Client: A phenylalanine near the C-terminus stands out at this site on the target, a DUF4406 domain-containing protein from Actinomycetes.

The target sequence is: MSRSSFYNSEGYPDPTAYMATRHLDHPLLTVLDKPVVYICSPYSGDIKTNVRLARSFSAVAVAKSTVPIAPHLVFPQFMDDEDPLDRELAMQMNHILLSRCDEIWVYQPRISAGMKQEITWAKDAGLPVRFFDIDFTEVTR

The starting nanobody is: DVQLQASGGGSVQAGGSLRLSCVASQNISSMYPMGWYRQVPGSQRERVALIAYSVPLYAGSVEGRFTISRDNAKNSIYLQMNNLKPEDSAVYYCRAELRGVYWGQGTQVTVSS

Co-folded model of the target and the binder:
């Protein structure tokens, strides 16, 4: 993530100006202010396409000043999504991770059964549910 | 208000290459996502490629042939189009999001068989 350090130093003020604007550029305050968002998008079916989609959605979430969590980019690296027991365990682990997030962000153009379950869990937990279109622009409801 | 200027369109024979450029009037470091769309008369505008940070997303019809890239120092994104086909003929538009959605004017790409 070569661009994850606070807008890199090429356009930033010198150290003296940094002290004057520290509330805007302070690394700790910036990280602490960002919500952790659960990335809800499809995985099963066309896995290759869905992984690319999840990566792009997550990158957009970073750009919108959030910290994305996309379990379907992580768990399949070491669990077999074709094994029904592994899939069930992964859904339980997704539920745990979602409970630790501030919001759920949903890719609206294609909502799978697993995604419907995650949306239900988020609603039951009182988490904000936000929907995004094919271009990753938020849909107002 | 953001202005986006697309260029680099033209006519090529099938199998040829073109490189589209889109220059923004503001620093693009906070414009996410940015991308390329195309439209054939009578059809809806379709997404060709998006980029956020270093992560690209391509339409299946262009994957492996087109490459989107981003150069923050030049306030630009690019679309390298290789192995062009007649069905790639369209008006190409760049798009950026910065609190709102902004579109460039189109640049025509024509691929003859």
């Amino acid at each position: 993530m070569s661009r994850s350090s606070f807008y890199n130093s090429e356009g930033y003020p010198d150290p003296t100006a940094y002290m004057a604007t520290r509330h805007l550029d302070h690394p700790l305050l910036t990280v602490l202010d960002k919500p952790v968002v659960y990335i809800c998008s499809p995985y099963s079916g066309d896995i290759k396409t869905n992984v690319r989609l999840a990566r792009s959605f997550s990158a957009v979430a970073v750009a919108k000043s959030t910290v994305p969590i996309a379990p379907h980019l992580v768990f399949p690296q070491f669990m077999d999504d074709e094994d029904p027991l592994d899939r069930e365990l992964a859904m339980q682990m997704n539920h745990i991770l979602l409970s630790r997030c501030d919001e759920i962000w949903v890719y609206q153009p294609r909502i799978s059964a697993g995604m419907k379950q995650e949306i239900t869990w988020a609603k039951d937990a009182g988490l904000p549910v936000r929907f995004f279109d094919i271009d990753f622009t938020e849909v107002t409801r | 208000d953001v202005q986006l200027q697309a260029s680099g369109g033209g006519s090529v024979q099938a199998g040829g290459s073109l490189r589209l450029s889109c220059v923004a009037s503001q620093n693009i470091s906070s414009m996410y996502p940015m991308g390329w769309y195309r439209q054939v008369p009578g059809s809806q505008r379709e997404r060709v490629a998006l980029i956020a940070y270093s992560v690209p997303l391509y339409a299946g019809s262009v994957e492996g042939r087109f490459t989107i890239s981003r150069d923050n120092a030049k306030n630009s994104i690019y679309l390298q189009m290789n192995n062009l086909k007649p069905e790639d003929s369209a008006v190409y538009y760049c798009r950026a999001e910065l609190r709102g959605v902004y579109w460039g004017q189109g640049t025509q790409v024509t691929v003859s068989s």

How do they meet?

Consultant: That residue, target F136, lies in a loop with I134, D135 and T137. The binder's CDR2 rests against it and along a target helix running from R52 to K64, while framework and CDR3 side chains make polar contacts with both helix and loop. Numbering is sequential along each chain, with no antibody scheme. All structures and binding effects here are computed, and none has been measured.

Client: What does Y to L at position 53, in CDR2, do?

Consultant: It comes out ahead in the prediction and becomes the incumbent, the design to beat. Binder Y53 lies against target A59, V62 and A63; leucine keeps A59 and V62. The pose shifts, giving binder R47 a salt bridge with target D135, while binder Y32 leaves target A63 and binder V55 leaves target S56. A smaller aliphatic side chain may let the nanobody settle better on this nonpolar patch.

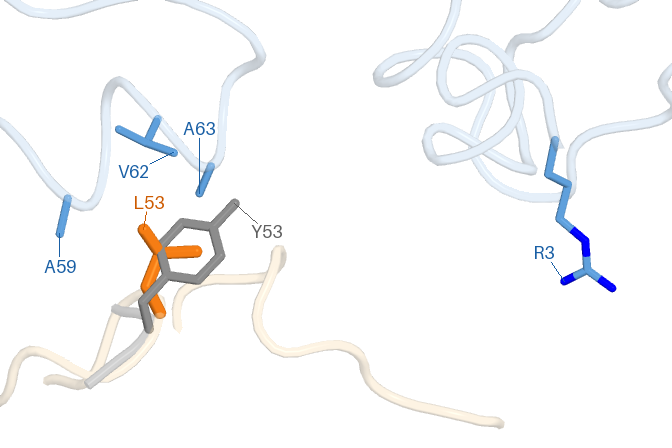
Y to L at position 53, with the old side chain gray, the new one orange, and target R3, A59, V62 and A63 blue. Throughout, dashed lines are the polar contacts of just the one model drawn; some don't hold up in repeat predictions, and the text doesn't count them.

Client: And L to E at position 53?

Consultant: Predicted affinity falls sharply. Leucine covers target A59 and V62, whereas the glutamate candidate has no reliable placement. Burying a charge against these hydrocarbon side chains would probably cost hydration with little in return.

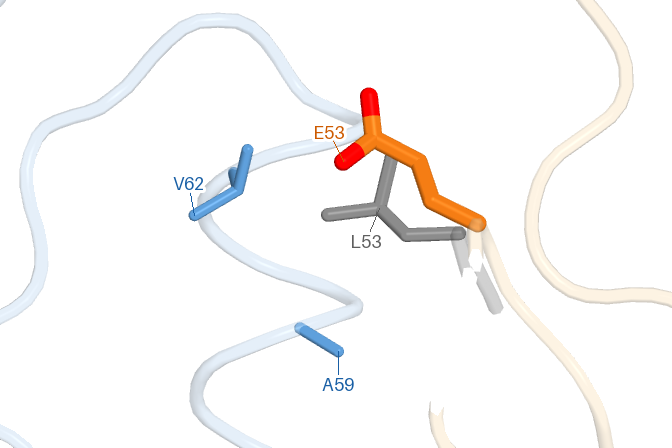
L to E at position 53, beside target A59 and V62.

Client: In CDR3, how does E to V at position 97 fare?

Consultant: It is a large predicted loss. Binder E97 forms a salt bridge with target K64 and a hydrogen bond to target T137. Valine's side chain can make neither, which may be why no convincing complex emerges.

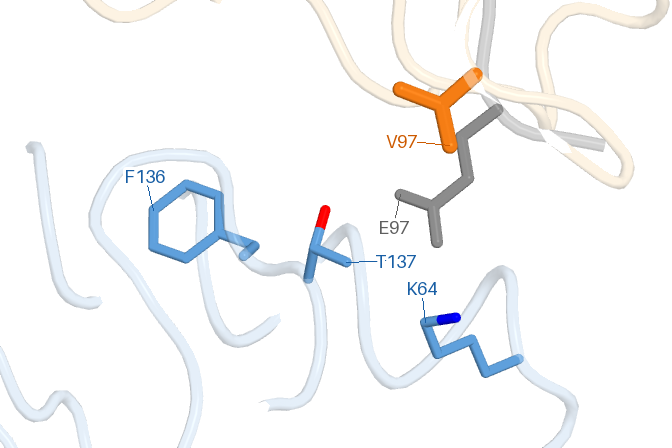
E to V at position 97, with target K64, F136 and T137.

Client: What about E to F at position 97?

Consultant: That scores far below the incumbent. Its pose is too uncertain to assign new contacts, but an aromatic ring apparently cannot make up for glutamate's polar links to target K64 and T137.

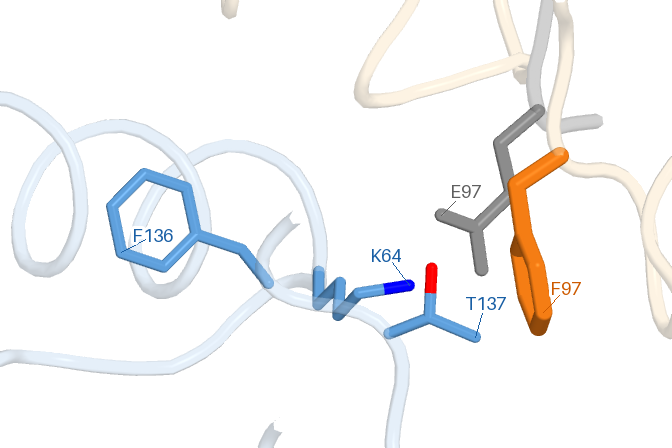
E to F at position 97, near target K64, F136 and T137.

Client: What comes of V to S at position 55, in CDR2?

Consultant: This candidate is expected to be a weaker binder. Valine sits against target R55 and A59, while serine only grazes those residues and target S56. The salt bridge from binder R47 to target D135 also disappears. Valine's methyl groups likely supply packing that a small polar side chain cannot.

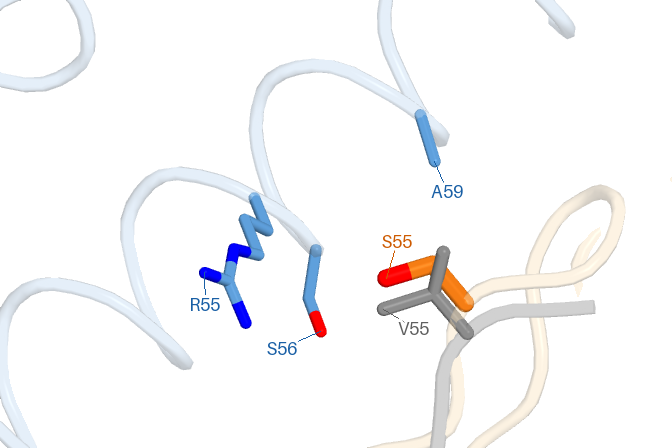
V to S at position 55, alongside target R55, S56 and A59.

Client: How about P to L at position 33, in CDR1?

Consultant: It comes out behind in the prediction. Proline rests on target V60; leucine merely brushes target V60 and D135. The binder shifts, bringing its V55 against target S56. Leucine may be too bulky to sit here without disturbing the fit.

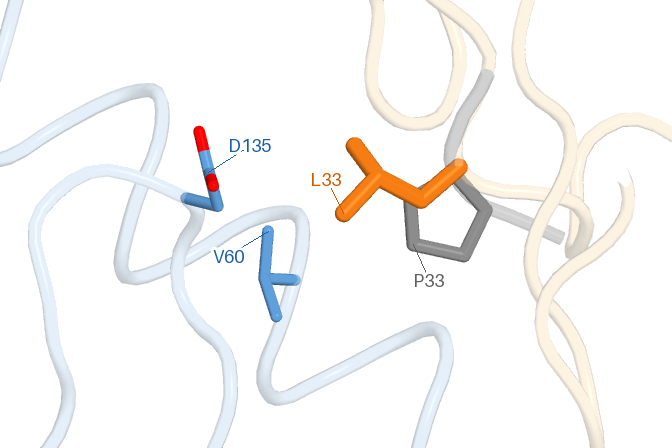
P to L at position 33, with target V60 and D135.

Client: Back in CDR2, what happens with L to H at position 57?

Consultant: Predicted affinity falls a long way. Leucine touches target R52, S56 and F136, spanning helix and loop. Histidine keeps only S56, adding a hydrogen bond to it. In the shifted pose, binder S29 meets target P27, binder Y32 meets target A63, and binder L53 trades target A59 for A63. These additions seem a poor exchange for the packing leucine provides.

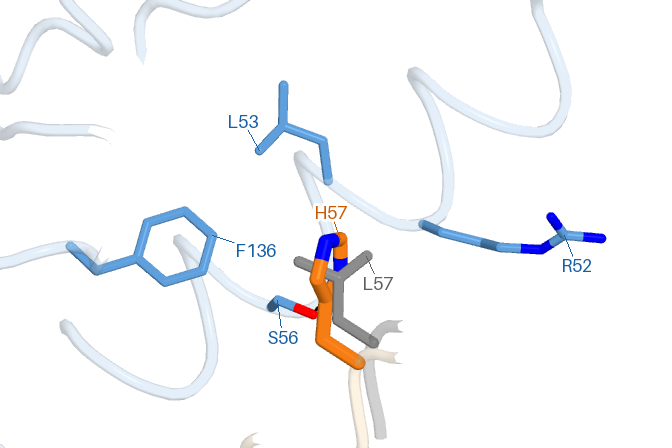
L to H at position 57, among target R52, L53, S56 and F136.

Client: Where does L to Q at position 53 land?

Consultant: Far below the incumbent in the prediction. No dependable pose replaces the one with leucine on target A59 and V62. Since glutamine is neutral, this suggests that the patch disfavors polarity even without glutamate's charge.

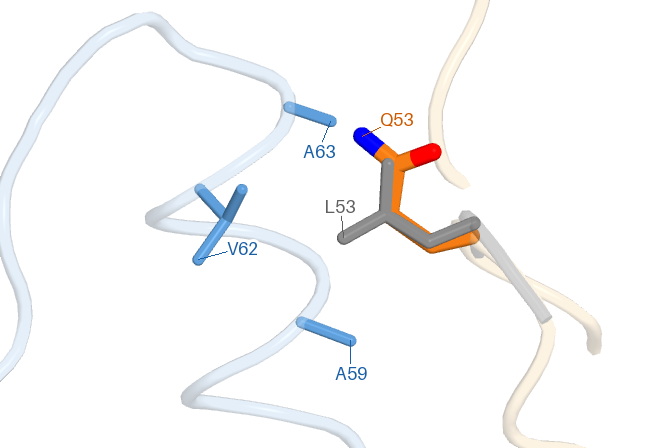
L to Q at position 53, beside target A59, V62 and A63.

Client: And L to F at position 53?

Consultant: It is expected to be a much weaker binder. Leucine's fit against target A59 and V62 gives way to an uncertain placement. Shape may matter, but the similarly sized tyrosine does pack here in the starting design, so the contacts leave the size of this loss unexplained.

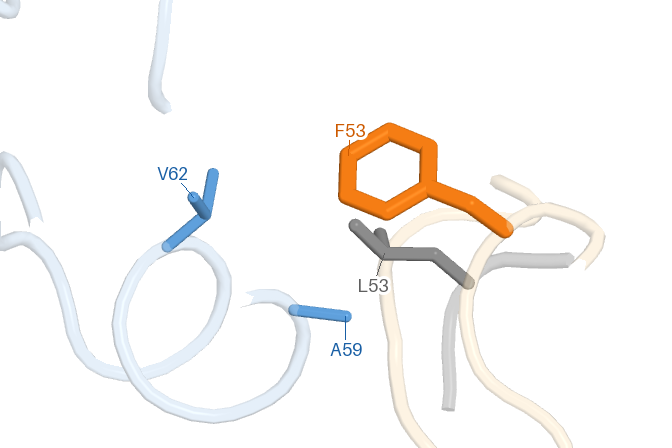
L to F at position 53, with target A59 and V62.

Client: What is the effect of L to I at position 57?

Consultant: A large predicted loss. Leucine nestles among target R52, S56 and F136, yet the candidate carrying its isomer cannot be placed with confidence. Isoleucine branches closer to the backbone, so this spot may demand a particular shape as well as hydrophobicity.

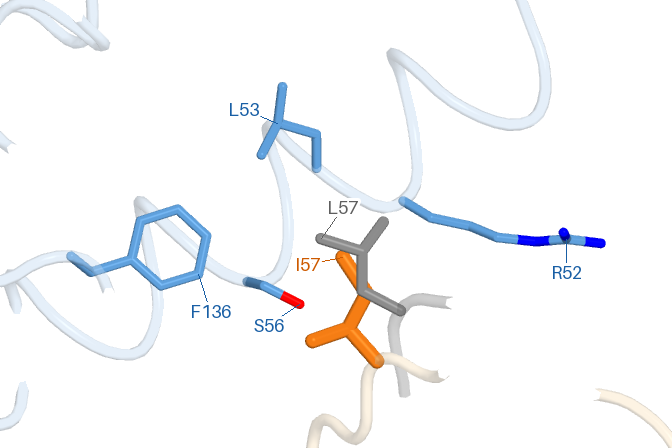
L to I at position 57, near target R52, L53, S56 and F136.

Client: How does S to I at position 29, in CDR1, compare?

Consultant: Predicted affinity rises, and this becomes the incumbent, carrying binder I29 along with L53. Neither serine nor isoleucine touches the target consistently here, so contacts do not explain the gain. An effect on the shape of CDR1 is possible, but that is conjecture.

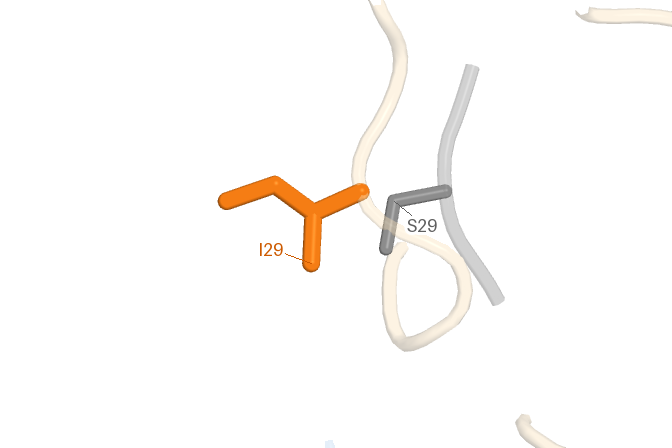
S to I at position 29, with no target residue near enough to be drawn.

Client: On that background, what about E to I at position 97?

Consultant: It comes out far behind in the prediction. Glutamate's bonds to target K64 and T137 are unavailable to isoleucine, and no trustworthy pose results. As with valine and phenylalanine, the likely trouble is a nonpolar side chain facing polar partners.

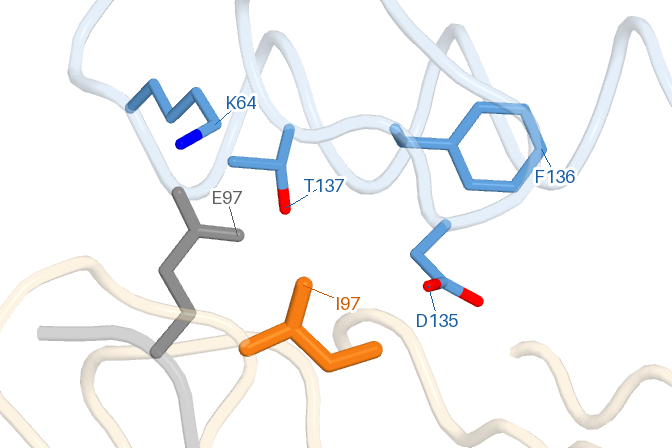
E to I at position 97, laid onto the earlier design's pose, with target K64, D135, F136 and T137.

Client: What does L to T at position 57 give?

Consultant: A steep fall in predicted affinity. The binding arrangement is unresolved, so there are no new contacts to read. Threonine is shorter, more polar and branched like isoleucine, and probably cannot fill leucine's place among target R52, S56 and F136.

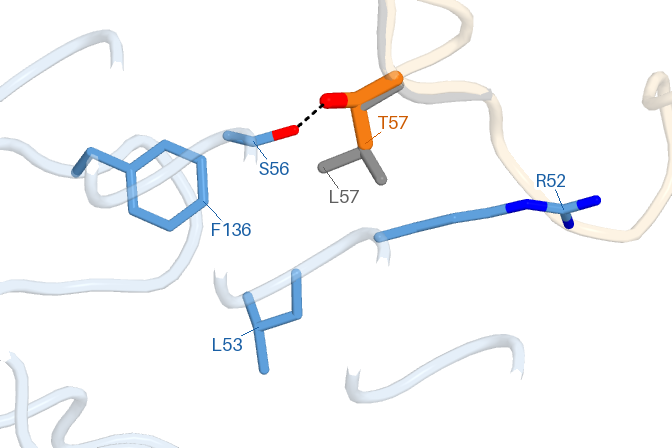
L to T at position 57, with target R52, L53, S56 and F136.

Client: And L to Y at position 57?

Consultant: This candidate scores far below the incumbent. Tyrosine retains leucine's contacts with target R52, S56 and F136 and adds target L53. Elsewhere, binder V55 gains target S56, while binder R95 stops pressing against target D135. Those changes do not clearly account for so large a loss, though the ring may fit awkwardly. Touching more residues need not improve a design.

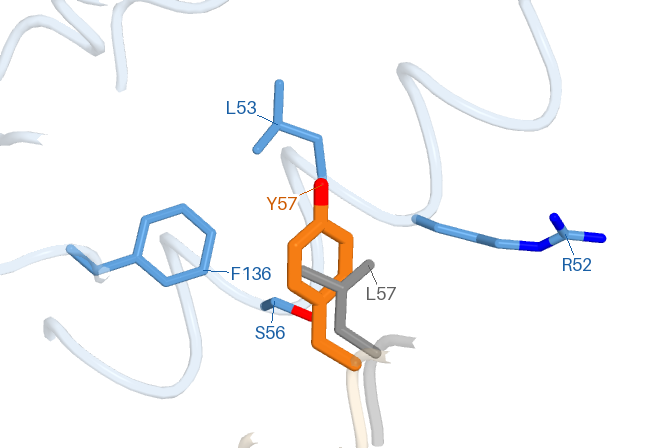
L to Y at position 57, among target R52, L53, S56 and F136.

Client: How does L to W at position 57 do?

Consultant: A much weaker binder is expected. No credible pose appears, and tryptophan's broad ring system is plausibly too large for the space leucine occupies between the target helix and F136.

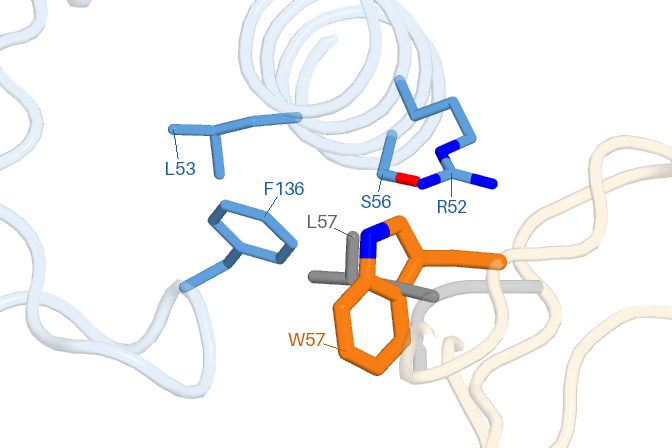
L to W at position 57, beside target R52, L53, S56 and F136.

Client: What about P to S at position 33, in CDR1?

Consultant: That is a large predicted gain, and the mutation is kept. In the incumbent, proline lies against target V60 and A63, whereas serine only skims V60. Nearby, however, binder I29 now reaches target H26, and binder Y32 settles against target K64. Proline restricts the backbone, so a small, more flexible replacement may let CDR1 bring its other side chains to the target. Leucine also removes that restriction, but its bulk may get in the way. Leucine appears only in a candidate without I29, so the comparison is imperfect.

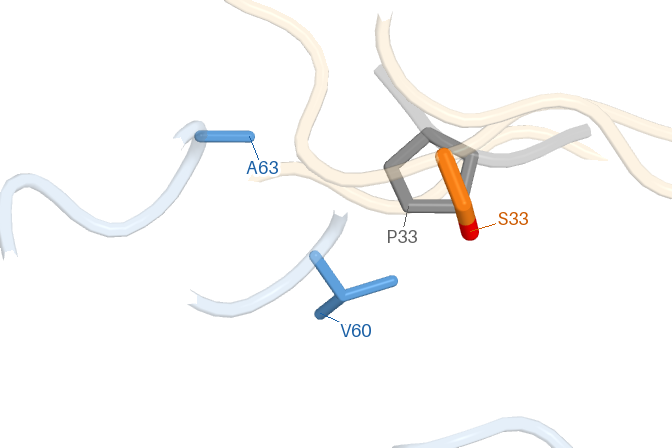
P to S at position 33, with target V60 and A63.

Client: Which design is best overall?

Consultant: The one combining Y to L at position 53, S to I at position 29 and P to S at position 33. It scores far above the start, with a confidently predicted interface.

Its sequence is: DVQLQASGGGSVQAGGSLRLSCVASQNIISMYSMGWYRQVPGSQRERVALIALSVPLYAGSVEGRFTISRDNAKNSIYLQMNNLKPEDSAVYYCRAELRGVYWGQGTQVTVSS

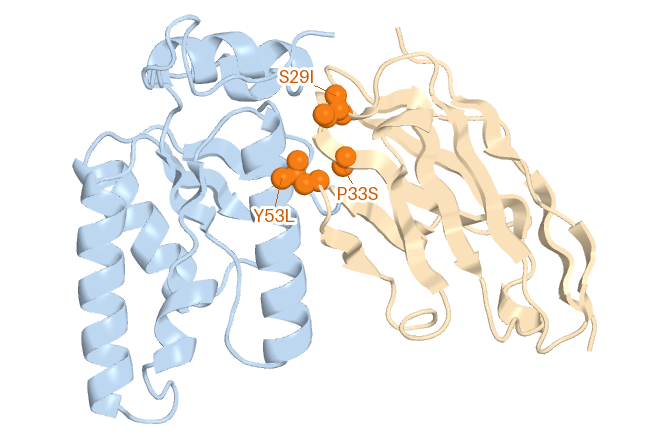
The whole final complex, with the target pale blue, the binder pale orange, and side chains that differ from the start as orange spheres.

Client: So what does this target want from a binder?

Consultant: The predictions favor closely fitted aliphatic side chains in CDR2: binder L53 on target A59 and V62, binder V55 on target R55 and A59, and binder L57 among target R52, S56 and F136. Position 57 looks especially exacting, since even isoleucine is a large predicted loss.

Beside that packing, they favor glutamate at binder position 97. It keeps its hydrogen bond to target T137 in the final design, although the salt bridge with target K64 is no longer seen. Binder Y37, R47 and R95 also engage the target loop around D135, binder L50 rests on target F136, and binder E63 pairs with target R52, but no mutation tests their importance.

In CDR1, the predictions favor a small serine at 33 together with isoleucine at 29, which ends up against target H26 and P27. They weigh against polar or aromatic side chains at binder position 53, serine at 55, leucine at 33, nonpolar replacements at 97, and every substitute tried for leucine at 57.